Supplementary Note: Sequence changes in a 63-residue minibinder modelled against chorismate mutase

An arginine on a target helix is the most distinctive feature of this site: it lies where the first and last helices of the binder both come close, and it offers a full positive charge to whatever faces it. The target is chorismate mutase from Gammaproteobacteria, the enzyme that converts chorismate to prephenate on the route to phenylalanine and tyrosine. Everything said here about binding comes from a structure prediction model, not from a laboratory experiment.

Target sequence: MTKGNSKLSNFFQYVTKQHVLCLALFPFWALNAQAGEHEKIAQLIDQRLAYMKDVAGYKAENHLPIEDLPQERKVIEKSLTEAESFGLEGESVKNFMNAQINVAKAIQYRYRADWLSAPEKNWKPQDLANIRQKISALGGDTFREIAKELKSNRGAKIDYCSSIRAIQRHNLKTSDKEALCLALNQVKLK

Starting binder sequence: VKLTPSQRESVNVLLDFLERIAKKADEESREVLRRVRAAKAAGDDAALARILENDADDYLGFV

Co-folded model of the target and the binder:
């Protein structure tokens, strides 16, 4: 009596253990592998956007406008040249630079709107020198990482939208993330 | 005039940026590069501070 039950019990345990192990491993590895490769670029973009609070605060304290189209055009032109130094096709970066600047301005305007009715008494922006050099270094690091990912993918098209949509940042909206990732998807090697 | 540590790092980032674009840069940008190199070689922090104030916005971004 116990031998028959023992045989059936052992078979059931063996099948159950193998089944659970297979199910537990497959979904975890598939999700992590893809997210890990594009997560670095999304992290660099998010780190750059994190400075937009300080930029808005600095502009507010110094009575500077958020938008400066002539200056933005110069920054874009220089950034396309920098992207080329990493092996990116300069014109393919233009929409991405425009999207980054538009999202940056949107975040800055949203902070300025927030502060009209809810000022932050215990907060001060970082100094101008620190803000500038961090934003610029992150821009260069982003181009370097994009070029690395495209080269490792043999120049094939990459879809960044799942990693960009995963960004959570105050005053960053879903529509901003869509504009960013669609423009980022256009970037290609020379 | 002495640069703060943050201003010193800004000079380094500006120099790295200018060096990366030098071959295709316009003459204005190559002149800024020459001035950064000269001021850095001379240890002229006052000149470096003026470059950061007057010229860096075109390269380091503020958006």
């Amino acid at each position: 009596m116990t031998k028959g039950n023992s045989k059936l019990s052992n078979f059931f345990q063996y099948v159950t253990k193998q089944h659970v192990l297979c199910l537990a491993l497959f979904p975890f590895w598939a999700l992590n592998a893809q997210a890990g490769e594009h997560e670095k670029i999304a992290q660099l973009i998010d780190q750059r956007l994190a400075y937009m609070k300080d930029v808005a605060g600095y502009k507010a304290e110094n009575h500077l406008p958020i938008e400066d189209l002539p200056q933005e055009r110069k920054v874009i032109e220089k950034s396309l040249t920098e992207a080329e130094s990493f092996g990116l096709e300069g014109e393919s970066v233009k929409n991405f630079m425009n999207a980054q600047i538009n999202v940056a301005k949107a975040i800055q305007y949203r902070y300025r709107a927030d502060w009209l009715s809810a000022p932050e008494k215990n907060w001060k922006p970082q100094d101008l020198a620190n803000i500038r050099q961090k934003i610029s270094a992150l821009g260069g690091d982003t181009f370097r990482e994009i070029a690395k990912e495209l080269k490792s993918n043999r120049g094939a098209k990459i879809d960044y939208c799942s990693s960009i949509r995963a960004i959570q940042r105050h005053n960053l909206k879903t529509s901003d993330k869509e504009a960013l990732c669609l423009a980022l998807n256009q970037v290609k090697l020379k | 005039v002495k640069l703060t540590p943050s201003q010193r790092e800004s000079v380094n980032v500006l120099l790295d940026f200018l060096e990366r674009i030098a071959k295709k840069a316009d003459e204005e940008s190559r002149e800024v590069l020459r001035r950064v190199r000269a001021a850095k070689a001379a240890g002229d922090d006052a000149a470096l501070a003026r470059i950061l104030e007057n010229d860096a916005d075109d390269y380091l971004g503020f958006v």

The arginine is R132 of the target. In the starting design, binder D57 forms a salt bridge with it, and binder L60 lies against it. Other target charges surround it: K74 and K78 are basic, E82 and E84 acidic. The binder meets them with helix 1, helix 3 and a short C-terminal tail. In each round, mutations are made to the working design, meaning the best design so far, and the result is compared with it.

1. The first round makes the mutation F17H. F17 is on helix 1 of the binder, where its ring rests against target K78 and E82. The F17H variant is predicted to bind the target worse, so F17 stays. The model does not place H17 with confidence, so no new contacts can be described. Histidine is smaller and more polar than phenylalanine, and probably covers these two side chains less well.

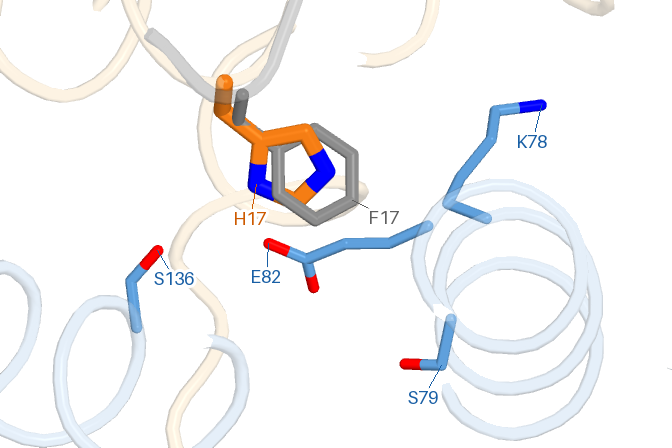
Close-up of F17H with target residues K78, S79, E82 and S136; the old side chain is gray, the new one orange and the target's residues blue. In every panel, a dashed line is a polar contact in that particular model; some don't hold up in repeat predictions, and the text doesn't count them.

2. The second round makes R20H, one helical turn further along. R20 forms a salt bridge with target E82 and lies against S85 and F86, with the like-charged R144 nearby. Following R20H, the modelled complex with the target is less stable, and R20 is kept. H20 retains only the contact with F86. Elsewhere, the backbone of binder D57 gains a hydrogen bond to Q71, while D58 loses its packing against K74. The likely cost is the dependable positive charge opposite E82.

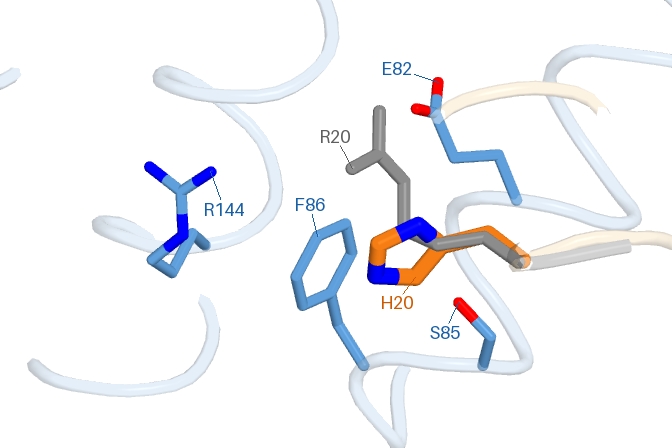
Close-up of R20H with target residues E82, S85, F86 and R144.

3. This round makes K24F, at the end of helix 1. K24 forms a salt bridge with target E84 but also sits near K190, which carries the same charge. Model output for K24F: improved binding to the target. The mutation is carried forward. F24 now lies against E84 and S85. Some contacts disappear elsewhere, including the hydrogen bond from S10 to the backbone of A129 and the one from the backbone of L52 to R132. Relief from the repulsion of K190 may contribute, though the contacts alone do not settle it.

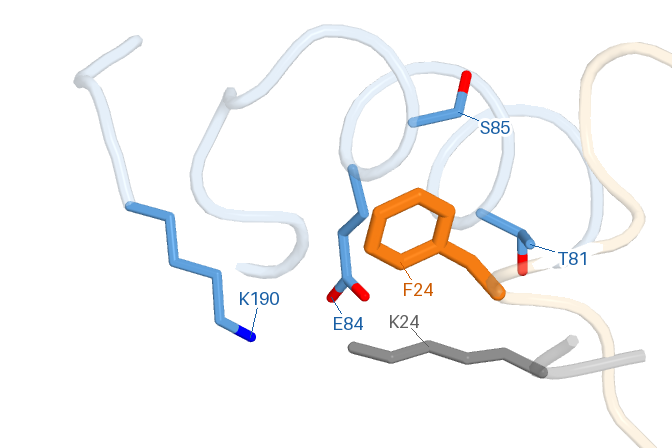
Close-up of K24F with target residues T81, E84, S85 and K190.

4. Two mutations are made together, V13H/V63E. V13, on helix 1, packs against target Q133. V63, the last residue of the tail, packs against I101 and K105, and its backbone hydrogen-bonds to R48. Bearing the V13H/V63E substitutions, the binder is predicted to bind the target far less strongly, and both valines are retained. H13 still touches Q133. E63 forms salt bridges with K59 and R132 and packs on M52, but the earlier contacts of V63 are gone. A charged group may be a poor substitute for a nonpolar one beside I101, but the pair does not show which mutation does the harm.

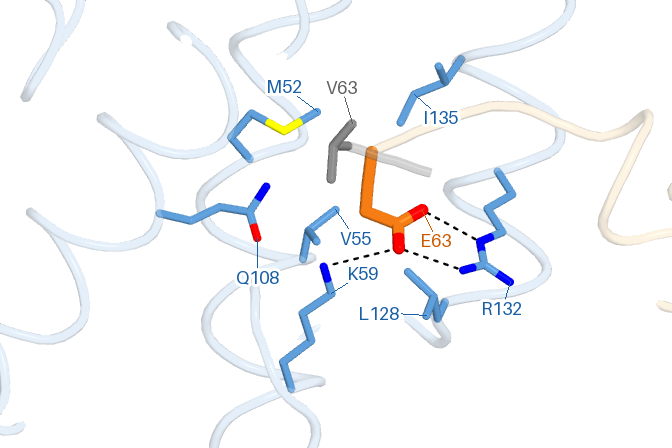
Close-up of V63E with target residues M52, V55, K59, Q108, L128, R132 and I135.

5. The next mutation is D57F, on helix 3, which replaces the partner of R132 in the salt bridge. The D57F variant is predicted to bind the target far worse, and D57 stays in the working design. F57 packs against Q71 and R132, and its backbone hydrogen-bonds to R132, so contact with the arginine persists. What is missing is the negative charge, and that is the probable reason for the loss.

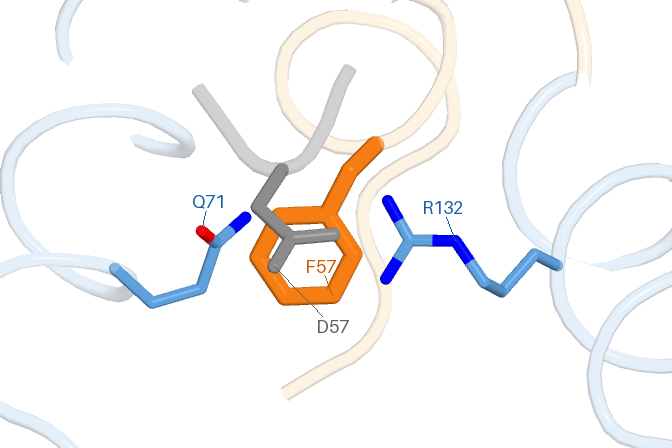
Close-up of D57F with target residues Q71 and R132.

6. This round makes S10T, on the face of helix 1 that looks toward the target. In the working design S10 has only a marginal contact with target A129. Following S10T, the complex with the target is predicted to be about equally stable, and the working design keeps its serine. T10 meets A129 just as lightly. The two side chains are both small and carry a hydroxyl, which fits the lack of change.

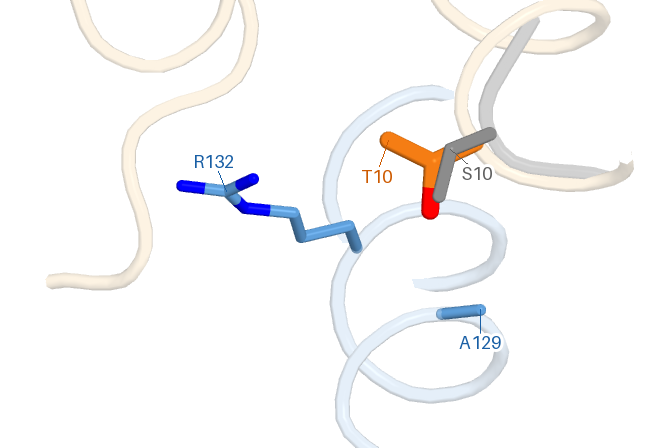
Close-up of S10T with target residues A129 and R132.

7. Two mutations are made together, E9Q/A39G. E9, on helix 1, only grazes target Q133, while A39, on helix 2, has no steady contact with the target. Model output for E9Q/A39G: improved binding to the target. Both mutations enter the working design. Q9 now packs against A129 and hydrogen-bonds to Q133; G39 still touches nothing on the target. A neutral amide may suit Q133 better than a charged carboxylate does, but the gain cannot be assigned to either mutation alone.

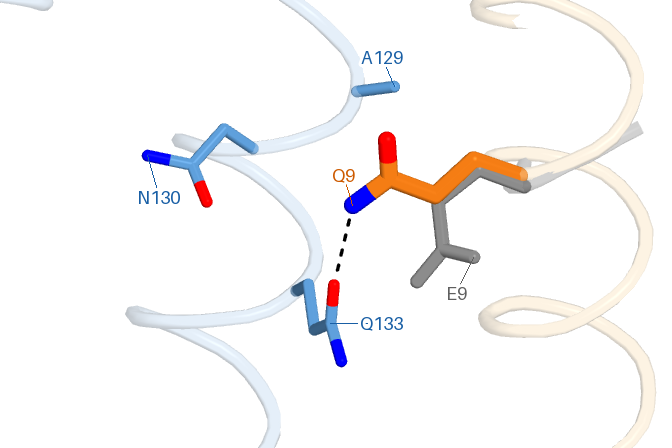
Close-up of E9Q with target residues A129, N130 and Q133.

8. Position 20 is revisited with R20D, which reverses the charge of the residue paired with target E82. Bearing the R20D substitution, the binder is predicted to bind the target far less strongly, and R20 remains. The whole binder shifts in the model. D20 now packs against K78 and T81, with a backbone hydrogen bond to T81, while S6 loses its hydrogen bond to D127 and F17 its contact with E82. An acidic side chain would repel E82, which probably accounts for much of the loss.

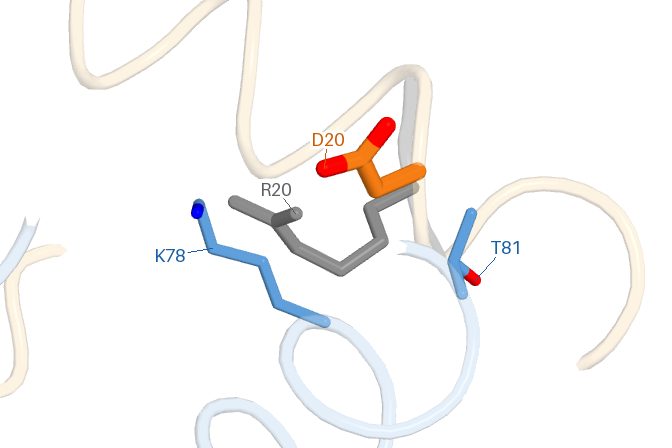
Close-up of R20D, with the old binder laid onto the new pose, and target residues K78 and T81.

9. Q9E/Y59F returns position 9 to glutamate and removes the hydroxyl of a helix 3 tyrosine. Q9 packs against target A129 and hydrogen-bonds to Q133; Y59 packs against K78. The Q9E/Y59F variant is predicted to bind the target far worse, so Q9 and Y59 both stay. E9 keeps a hydrogen bond to Q133 but leaves A129, and F59 still covers K78. Elsewhere, S6 loses D127, F24 loses E84 and F62 loses K59. The added charge and the missing hydroxyl are both possible causes, and the round does not separate them.

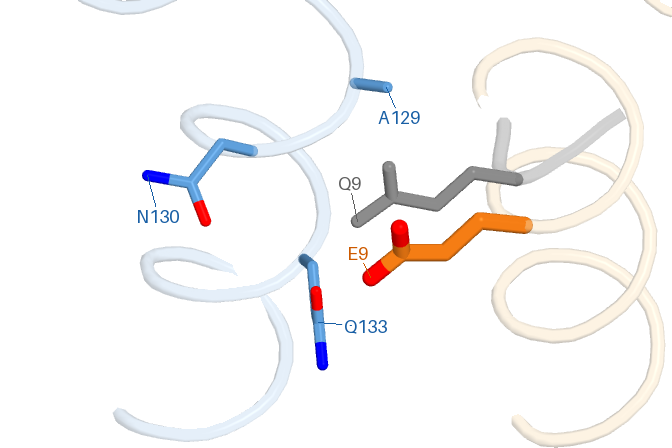
Close-up of Q9E with target residues A129, N130 and Q133.

10. D57A/D58G removes both acidic side chains from helix 3. D57 forms the salt bridge with target R132; D58 forms one with K74, and its backbone hydrogen-bonds to Q71. Following D57A/D58G, the modelled complex with the target is far less stable, and the aspartates are retained. A57 and G58 make only slight contact with the target around Q71 and K74. Losing two negative charges from a basic patch is the likely reason. D57F has already shown a large predicted loss at position 57 alone, but the share due to D58 stays unknown.

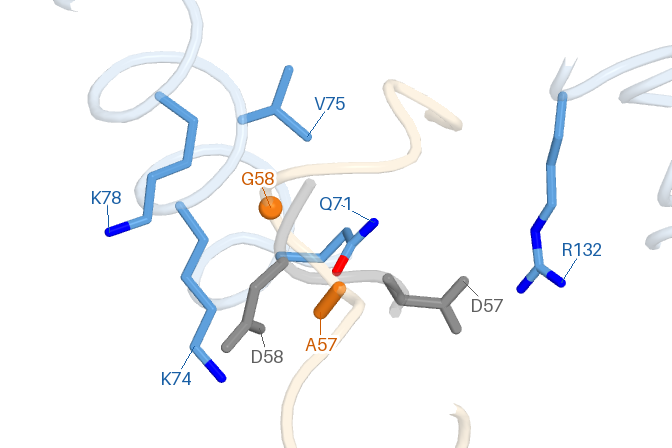
Close-up of D58G and D57A with target residues Q71, K74, V75, K78 and R132.

11. The mutation here is A25M, in the short loop between helices 1 and 2. A25 just reaches target T81. Model output for A25M: severely impaired binding to the target. A25 is kept. M25 touches T81 no more firmly than alanine does, and the only other listed change is that V63 loses contact with E72. The contacts do not explain so large an effect; the greater bulk of methionine in a short loop is one possibility.

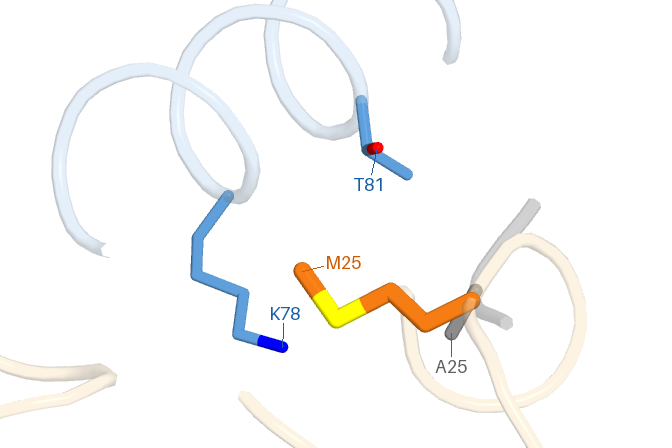
Close-up of A25M with target residues K78 and T81.

12. Y59D replaces the tyrosine that packs against target K78. Bearing the Y59D substitution, the binder is predicted to bind the target far less strongly, and Y59 stays. The model gives no trustworthy position for D59. An aspartate could in principle attract K78, but it lacks the broad aromatic surface of tyrosine, and that surface seems to matter more here.

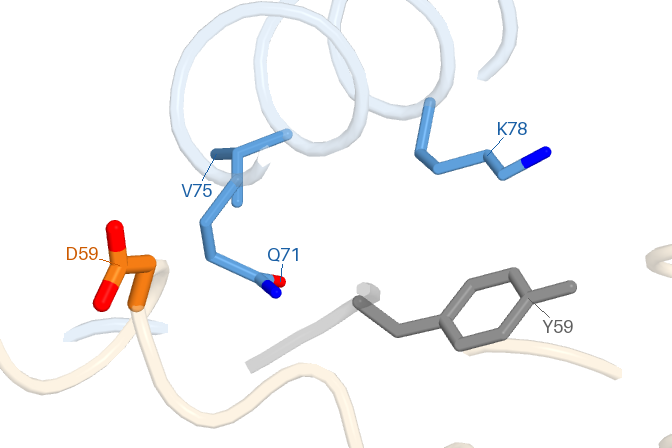
Close-up of Y59D, with the variant laid onto the earlier design's pose, and target residues Q71, V75 and K78.

13. A25V tests a smaller enlargement at the loop position next to F24. As before, A25 has only a light contact with target T81. The A25V variant is predicted to bind the target worse, and alanine is kept. V25 meets T81 as lightly as alanine does, while F24 loses its packing against E84. As with methionine, added size may be the problem, though the contacts give no direct proof.

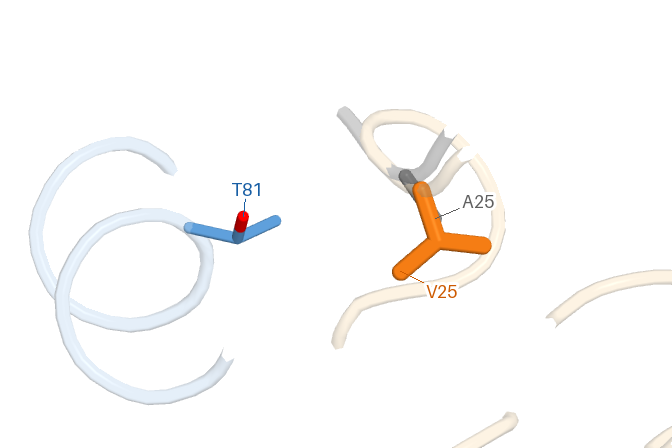
Close-up of A25V with target residue T81.

14. S6V changes a residue near the start of helix 1, where S6 hydrogen-bonds to target D127. Following S6V, the complex with the target is predicted to be less stable, and S6 remains. V6 packs against A129 and N130 instead. Valine's side chain cannot form a hydrogen bond, so the new nonpolar contact probably fails to repay the lost polar one.

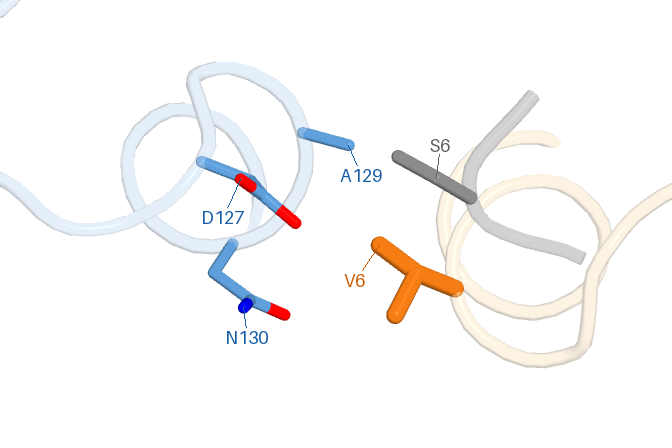
Close-up of S6V with target residues D127, A129 and N130.

15. F62P alters the tail. F62 packs against a broad group of target residues: V55, Y58, K59, L128, I131, R132 and I135. Model output for F62P: improved binding to the target. The mutation joins the working design. P62 packs only against V55, and its backbone hydrogen-bonds to K59. So much lost contact would not suggest a gain, and the contacts leave it largely unexplained; the smaller side chain may let the tail settle closer to K59.

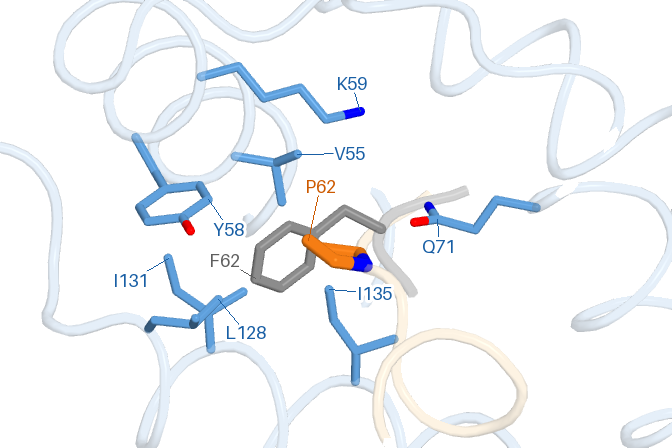
Close-up of F62P with target residues V55, Y58, K59, Q71, L128, I131 and I135.

The working design after F62P is the best overall. It carries E9Q, K24F, A39G and F62P, and is predicted to bind far more strongly than the starting design.

Final binder sequence: VKLTPSQRQSVNVLLDFLERIAKFADEESREVLRRVRAGKAAGDDAALARILENDADDYLGPV

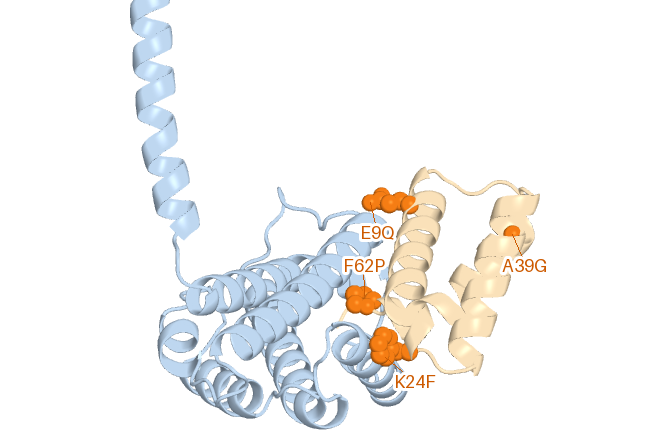
The whole final complex, with the target pale blue, the binder pale orange and the side chains that differ from the start shown as orange spheres.

Taken together, the predictions favor a binder that answers the target's charges in kind. Position 57 needs an acidic side chain for R132, since neither phenylalanine nor alanine serves, although alanine was tried only alongside D58G. An acidic D58 facing K74 looks sensible but is not tested alone. Position 20 needs a basic side chain for E82: histidine is worse, and aspartate much worse. Aromatic residues suit positions 17 and 59, which cover K78; whether the tyrosine hydroxyl matters remains open. At position 24, phenylalanine is preferred to a lysine that sits near K190.

Small residues have their place too. Position 25 favors alanine over valine or methionine, and position 6 favors a serine that can reach D127, while position 10 accepts serine or threonine alike. Glutamine at position 9 and valine at positions 13 and 63 are reasonable choices, but the evidence comes only from paired mutations, as it does for glycine at position 39. In the tail, proline at position 62 is preferred to phenylalanine, a reminder that more contact does not always mean a better prediction. The main things to avoid are acidic groups facing E82, loss of the negative charge facing R132, and bulk in the loop after helix 1.